Student: The target is a Cupin 2 conserved barrel domain-containing protein from Aureobasidium, possibly just one domain. Its sequence is: MAPKSRKEAEAEVRGWGFSHVFTWTDRPNAHYPPHTHAGVTTHLVLKGSLTLTYPDDPDPRKEQCHVGDRFDVDANKCHEVWIGPEGCTYVIGE

The starting nanobody, numbered sequentially along the chain rather than by an antibody scheme, is: QVQLQESGGGLVQAGGSLRLSCAKSGRSSGIKIMGWFRQAPGKEREFVAAIIWLIGSTNYADSVKGRFTILRDKGMNTAYLQMNSLEPEDTAVYYCAAFRNMVDDKFEEAFWGQGTQVTVSS

This is the structural model for those sequences.
């Protein structure tokens, strides 16, 4: 499947109903320790990869996200993220 | 238009600490990210740190990771850069920035402060 352009991906996320849509790039191997934030957020991967886990779930599993994958984080849901070796660029909706 | 005012720069001895502040004022509804950049004499401006304003996610240049911390206080409309274990190589003009997007190393719709000098003596 061909990669979406940033403009197309941002439009898609707006179509999902998010009012604040922007693009963010993490550097290779960045690590976000377990954390929360207010409000639901969505993420659509444009380049690179990341690994996501929900450490407070009863049996937490790591989920890999690659180009074209979407993941949402519920308001106040604890999550942890590892950015892949090529970095990761993704559209955020909030 | 958003306006950015840096403060807290100065002269400090190697191994010391310094805290920079960047107050934003004016219209900031399109701003999603704040960051710090620096420019040493004869070099291009380089990324130091960035924070997603609402959710607090951070990113750091490798050269400062573990020594510098970017923080924000939403109530005060202010970003900070806490700089510890300073080295002479950290000497630069430090710029606060506010922007909508961070795509790779490119920043869109960026607004820049006027810069504050940090000088680290050996």
């Amino acid at each position: 499947m061909a990669p979406k352009s940033r403009k197309e991906a941002e439009a898609e996320v707006r179509g999902w109903g998010f009012s604040h849509v922007f693009t963010w790039t993490d550097r290779p191997n960045a690590h976000y320790p377990p954390h929360t934030h207010a409000g639901v957020t969505t993420h659509l991967v444009l380049k690179g990869s990341l690994t996501l886990t929900y450490p407070d779930d009863p049996d937490p599993r790591k989920e890999q996200c690659h180009v074209g994958d979407r993941f949402d984080v519920d308001a106040n849901k604890c999550h942890e993220v590892w950015i892949g070796p090529e970095g990761c660029t993704y559209v955020i909706g909030e | 238009q958003v306006q950015l005012q840096e403060s807290g720069g100065g002269l400090v001895q190697a191994g010391g600490s310094l805290r920079l502040s960047c107050a934003k004022s004016g219209r900031s509804s399109g701003i999603k990210i704040m960051g710090w950049f620096r420019q040493a004499p004869g070099k291009e401006r380089e990324f130091v740190a960035a924070i997603i304003w609402l959710i607090g996610s951070t990113n750091y240049a490798d050269s400062v990771k573990g020594r510098f911390t970017i923080l924000r206080d939403k109530g005060m409309n202010t970003a900070y850069l806490q700089m510890n274990s300073l080295e002479p190589e950290d000497t630069a003009v430090y710029y606060c920035a506010a922007f909508r997007n961070m795509v790779d190393d490119k920043f869109e719709e960026a607004f820049w402060g006027q810069g504050t000098q940090v000088t680290v003596s050996s």

Where does it sit?

Tutor: Mainly against the target's strand from H20 to D26, which displays the aromatic F22 and W24. Nearby on the target are Y32, I92 and E94 in strands, H37 in a loop, and the charged R6, R27 and K47. The binder's CDR2 and CDR3 make most of the contacts. All structures and outcomes here are computed, with no experiment to confirm them.

Student: The binder's L54 rests against target E94, R100 grazes target F22, and N101 hydrogen-bonds to the backbone of target T23. Are L54M, R100E and N101G likely to reinforce the interaction?

Tutor: No, they are predicted to undermine it, and no reliable pose emerges. Glycine cannot supply N101's side-chain bond and may loosen CDR3, but the charge reversal or the methionine could also contribute.

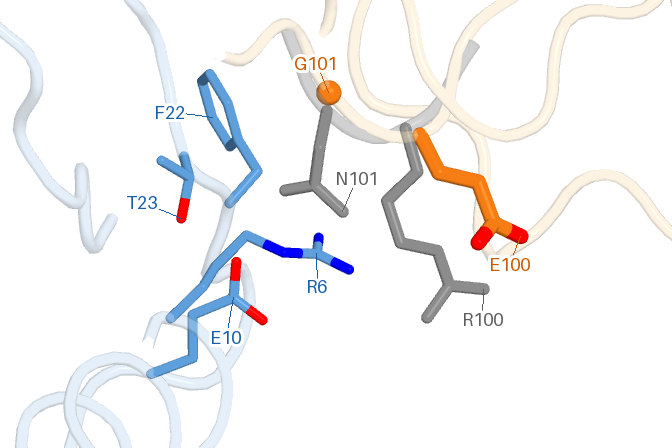
N101G and R100E near target R6, E10, F22 and T23, with old side chains gray, new ones orange and target residues blue. Here and below, any dashes link polar atoms that lie close in one sampled model; the discussion ignores those that don't recur across predictions.

Student: I55 in CDR2 touches target H37, while K106 in CDR3 has no lasting contact. Where does a variant with I55L and K106Y stand?

Tutor: Ahead in predicted binding, so it becomes the working design. L55 keeps target H37 and adds T41 and I92, while Y106 finds no steady partner. Leucine branches farther from the backbone than isoleucine, which may help it reach that patch, though the swaps are not tested separately.

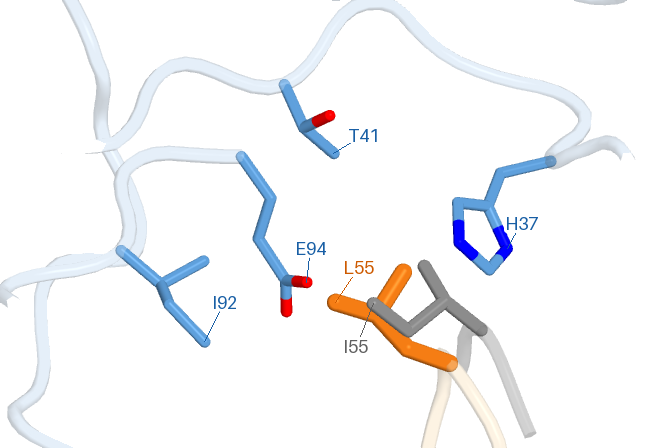
I55L with target H37, T41, I92 and E94.

Student: Binder I52 lies against target F22 and W24. N59 touches target W24 and hydrogen-bonds to R27 and the T25 backbone. Do I52L, N59S and N101K, the last beside target T23, improve or worsen binding?

Tutor: They worsen predicted binding greatly, leaving the placement uncertain. Serine may be too short and lysine too long to replace the asparagines' bonds to the target backbone.

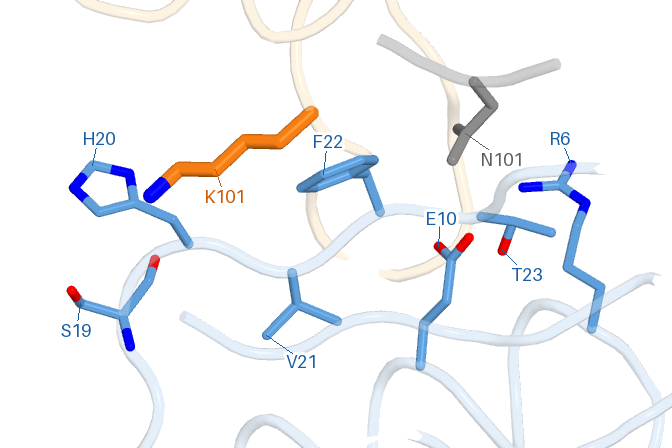
N101K overlaid on the earlier pose, near target V21, F22 and T23.

Student: K32 in CDR1 leans on target H20 and F22, and I51 only brushes target W24. Would K32L and I51M, with N59V at target T25 and R27, reinforce the interaction?

Tutor: No, the prediction is much weaker, with no dependable pose. Valine's side chain cannot hydrogen-bond, so losing N59's links is plausible as a cause, though any of the swaps could matter.

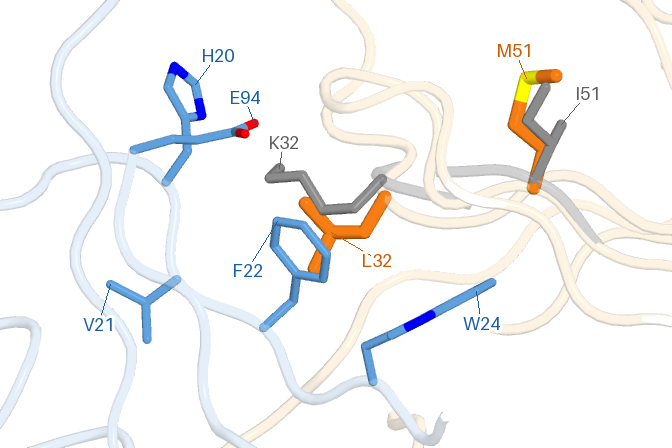
K32L and I51M overlaid on the earlier pose, near target H20, F22 and W24.

Student: Binder A50 sits against target W24, and L55 against target H37, T41 and I92. Where do A50D and L55S leave us?

Tutor: Far behind the working design in predicted binding, without a settled pose. Aspartate would push a charge against the tryptophan ring, and serine would give up leucine's nonpolar packing. Either could be costly.

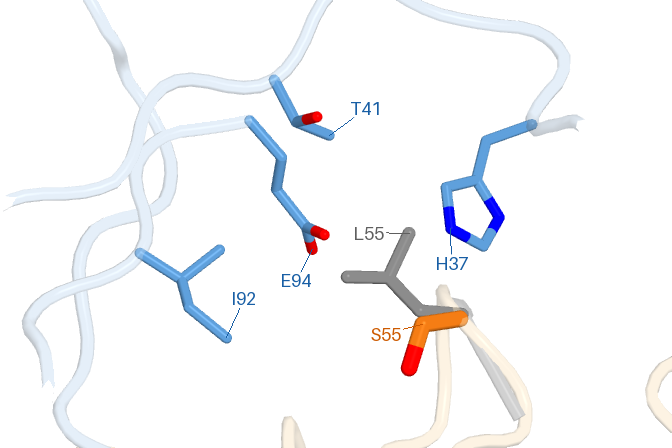
L55S overlaid on the earlier pose, near target H37, T41 and I92.

Student: D104 in CDR3 forms a salt bridge with target K47, and its backbone bonds to target T25. Does D104N help or hurt, alongside I51D and N59S near target W24?

Tutor: The combination hurts predicted binding badly, and the complex is unresolved. Asparagine removes the charge that pairs with target K47. Position 51 has so little contact that its new charge might instead disturb the nanobody's own fold.

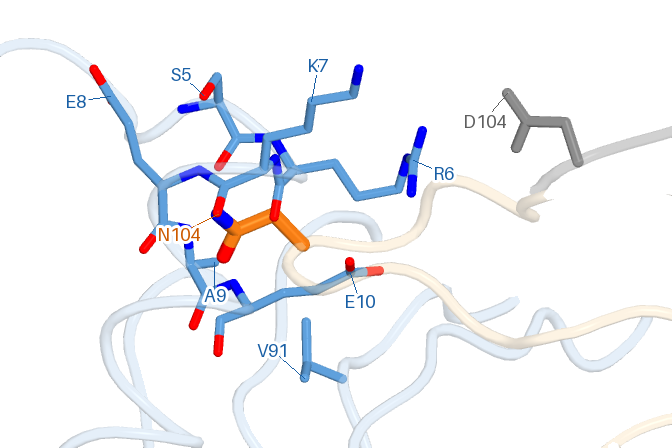
D104N overlaid on the earlier pose, with target R6, K7 and E10.

Student: Binder M102 covers target W24 and pairs its backbone with target T23 and T25. Its neighbor N101 also bonds to target T23, and D105 forms a salt bridge with target R27. Are N101F, M102E and D105I likely to strengthen the interaction?

Tutor: No, it is predicted to weaken sharply, with no trustworthy pose. Each swap seems a chemical mismatch: two polar partners turn hydrophobic, while a hydrophobic contact turns charged.

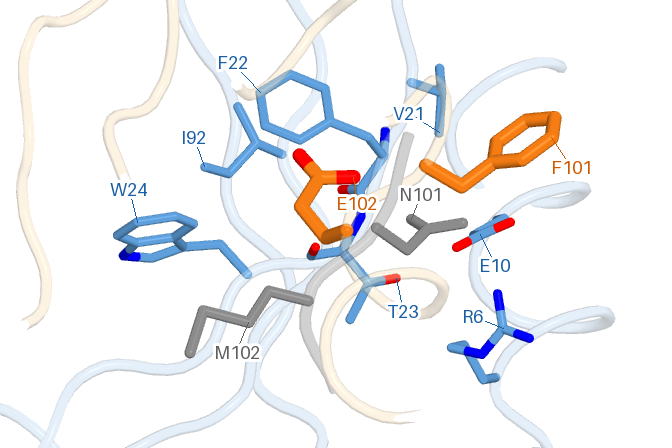
M102E and N101F overlaid on the earlier pose, near target F22, T23 and W24.

Student: In the working design, R100 pairs with target E10, though it also lies near the like-charged R6 and R14. How does R100P rank, together with I52V at target F22 and W24, and D104G at target K47?

Tutor: Far behind in the prediction, which cannot place the binder reliably. Two salt bridges become impossible and valine offers less packing surface. Proline and glycine may also reshape CDR3.

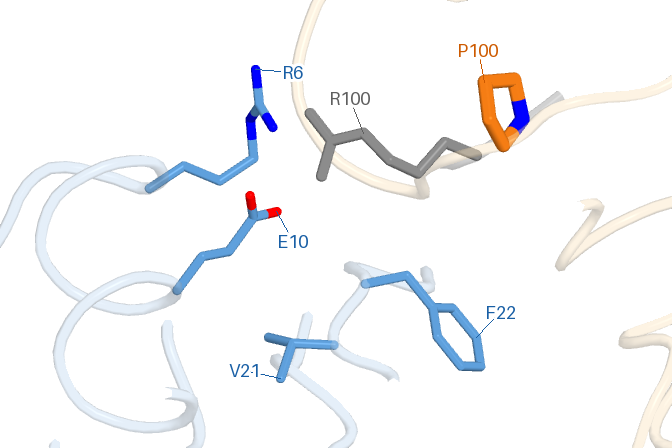
R100P overlaid on the earlier pose, near target R6, E10, V21 and F22.

Student: What about K32R by target H20 and F22, I51P at the edge of target W24, and L55V at target H37, T41 and I92? Better or worse?

Tutor: Much worse for predicted binding, with no convincing pose. Proline could distort the strand leading into CDR2, and valine has less reach than leucine, but their effects cannot be separated from the arginine's.

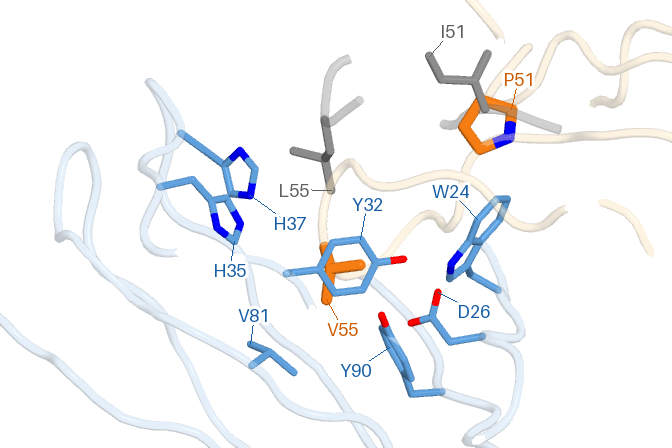
L55V and I51P overlaid on the earlier pose, near target W24, Y32 and H37.

Student: Binder S57 touches target W24 and Y32. Is S57P likely to reinforce things, with L55I at the target's H37 patch and D104E at target K47?

Tutor: No, predicted binding falls steeply and the pose is uncertain. L55I restores the starting residue and D104E keeps its charge, so I suspect proline, which restricts the CDR2 backbone.

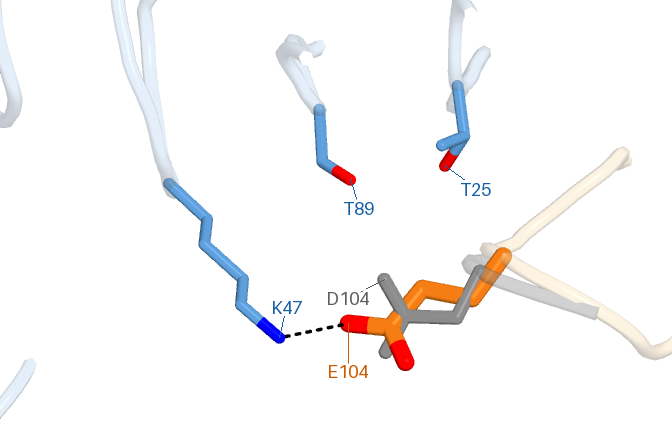
D104E with target T25, K47 and T89.

Student: E108 in CDR3 forms a salt bridge with target R6. Where does E108Y stand when joined by S57N at target W24 and Y32, and N59D at target T25 and R27?

Tutor: Far behind in predicted binding, again without a clear pose. Tyrosine cannot keep the salt bridge. Aspartate resembles asparagine in shape but lacks its amide donor, which may be needed to bond to the target backbone.

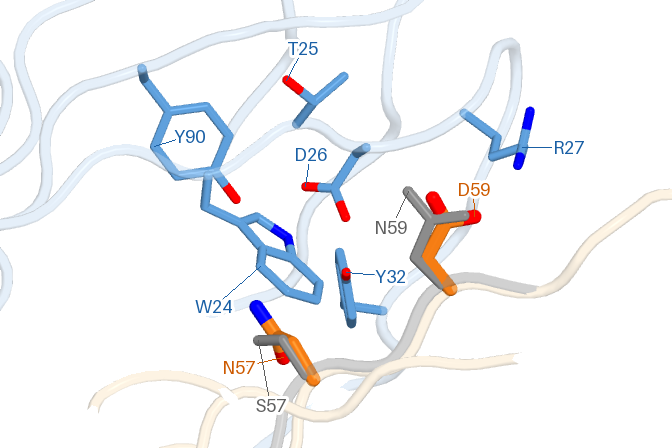
N59D and S57N overlaid on the earlier pose, near target W24, T25, R27 and Y32.

Student: Binder L54 still meets target E94, M102 target W24, and D104 target K47. Do L54S, M102L and D104E improve or worsen binding?

Tutor: They improve predicted binding greatly, and all are carried into the working design. S54 hydrogen-bonds to target E94, plausibly suiting a carboxylate better than leucine does. L102 preserves the backbone pairing and the contact with target W24. The longer E104 keeps the salt bridge and also lies against target K47, while binder I33 loses touch with target F22.

No single swap can take the credit, but D104E is evidently tolerable here, which fits the suspicion about S57P.

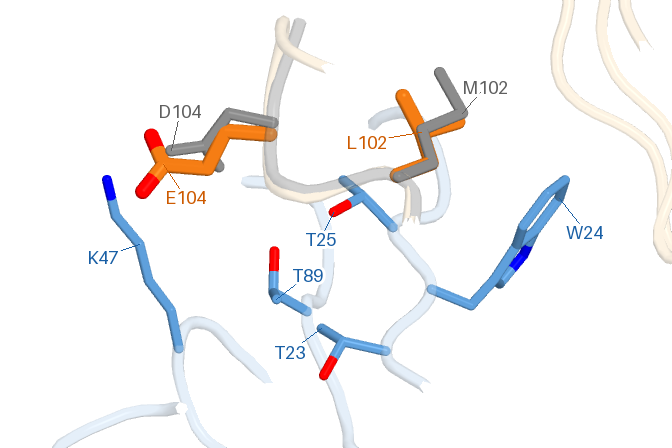
M102L and D104E with target T23, W24, T25 and K47.

Student: A50 contacts target W24 with just a methyl group. Would A50L alone reinforce the interaction?

Tutor: No, it is predicted to undermine it severely, leaving no reliable pose. This lone swap suggests there is little room beside the tryptophan, a limit that could also apply to A50D.

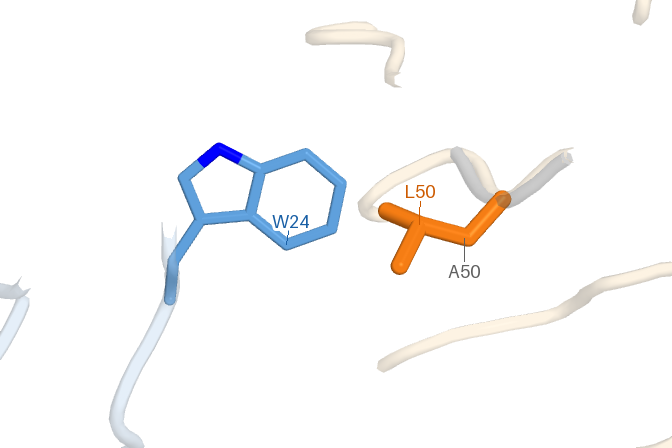
A50L overlaid on the earlier pose, beside target W24.

Student: With binder S57 on target W24 and Y32, and E108 paired with target R6, where does the S57L and E108R variant stand?

Tutor: Far behind in predicted binding. L57 keeps target Y32 but trades W24 for H35 and H37. R108 has no steady contact, and binder E109 takes over target R6. Binder N59 gains a bond to target D26 but leaves W24, L55 leaves target I92, and T58 loses its backbone bond to target Y32. Leucine may displace CDR2, and arginine may be repelled by target R6.

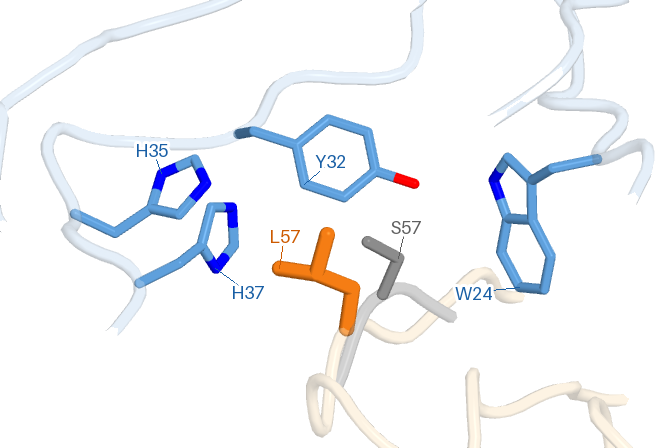
S57L with target W24, Y32, H35 and H37.

Student: Does S57N by itself, at that same spot by target W24 and Y32, improve or worsen binding?

Tutor: It improves predicted binding and joins the working design. N57 touches the same rings, and binder K32 gains a hydrogen bond to target H20. Asparagine may fill the space better, though its contacts do not explain the gain. The earlier loss with S57N therefore probably comes from N59D, E108Y or both, although the background differs.

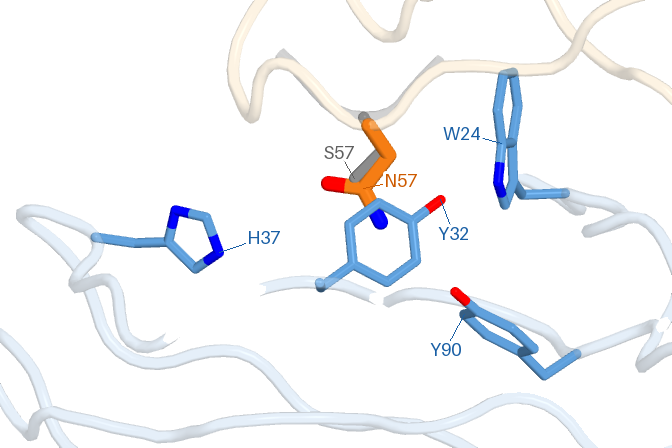
S57N with target W24, Y32, H37 and Y90.

Student: Binder A50 meets target W24, and I52 meets both F22 and W24. Are A50F and I52M likely to reinforce that contact?

Tutor: No, predicted binding drops heavily. Both keep their partners, and M52 adds target I92. However, binder L55 shifts from target I92 toward E94, N57 leaves target W24, and K32 loses its bond to target H20. New bonds from binder N57 to target H37 and from N59 to target D26 apparently do not compensate. Crowding at position 50 would fit all the swaps tried there.

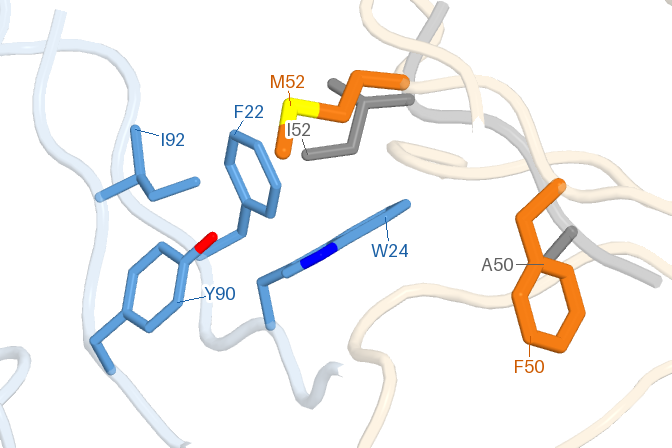
I52M and A50F with target F22, W24, Y90 and I92.

Student: Which design is best overall?

Tutor: The one carrying L54S, I55L, S57N, M102L, D104E and K106Y. It has a confidently modelled interface and is predicted to bind far better than the start. Its sequence is: QVQLQESGGGLVQAGGSLRLSCAKSGRSSGIKIMGWFRQAPGKEREFVAAIIWSLGNTNYADSVKGRFTILRDKGMNTAYLQMNSLEPEDTAVYYCAAFRNLVEDYFEEAFWGQGTQVTVSS

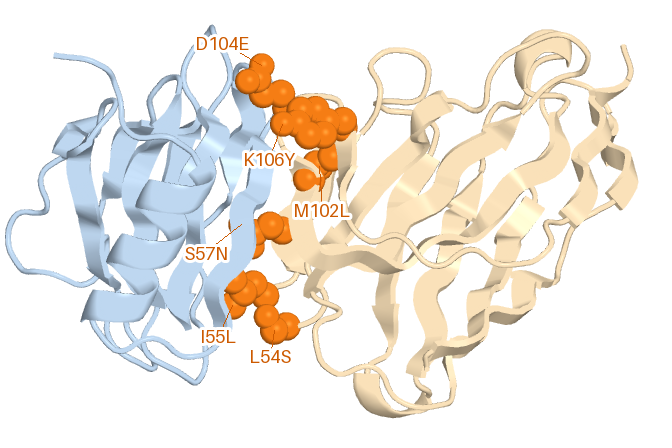
The final complex, with the target pale blue, the binder pale orange and side chains changed from the start as orange spheres.

Student: So what does this target want from a binder?

Tutor: The predictions favor a close fit around target W24, from a small A50, hydrophobic I33, I52 and L102, and asparagines at 57 and 59. The binder's backbone at 102 pairs with target T23 and T25, flanked by side-chain bonds from N59 and N101.

Around that center, they favor leucine at 55 against target H37 and I92, a small hydrogen-bonding residue at 54 for target E94, and complementary charges: binder E104 with target K47, E108 with target R6, and R100 with target E10.

They disfavor bulk at 50, proline in CDR2, charges against the tryptophan, and removing those asparagines or salt bridges. Most of this rests on combined swaps, so the clearest predicted preferences are alanine over leucine at 50 and asparagine over serine at 57.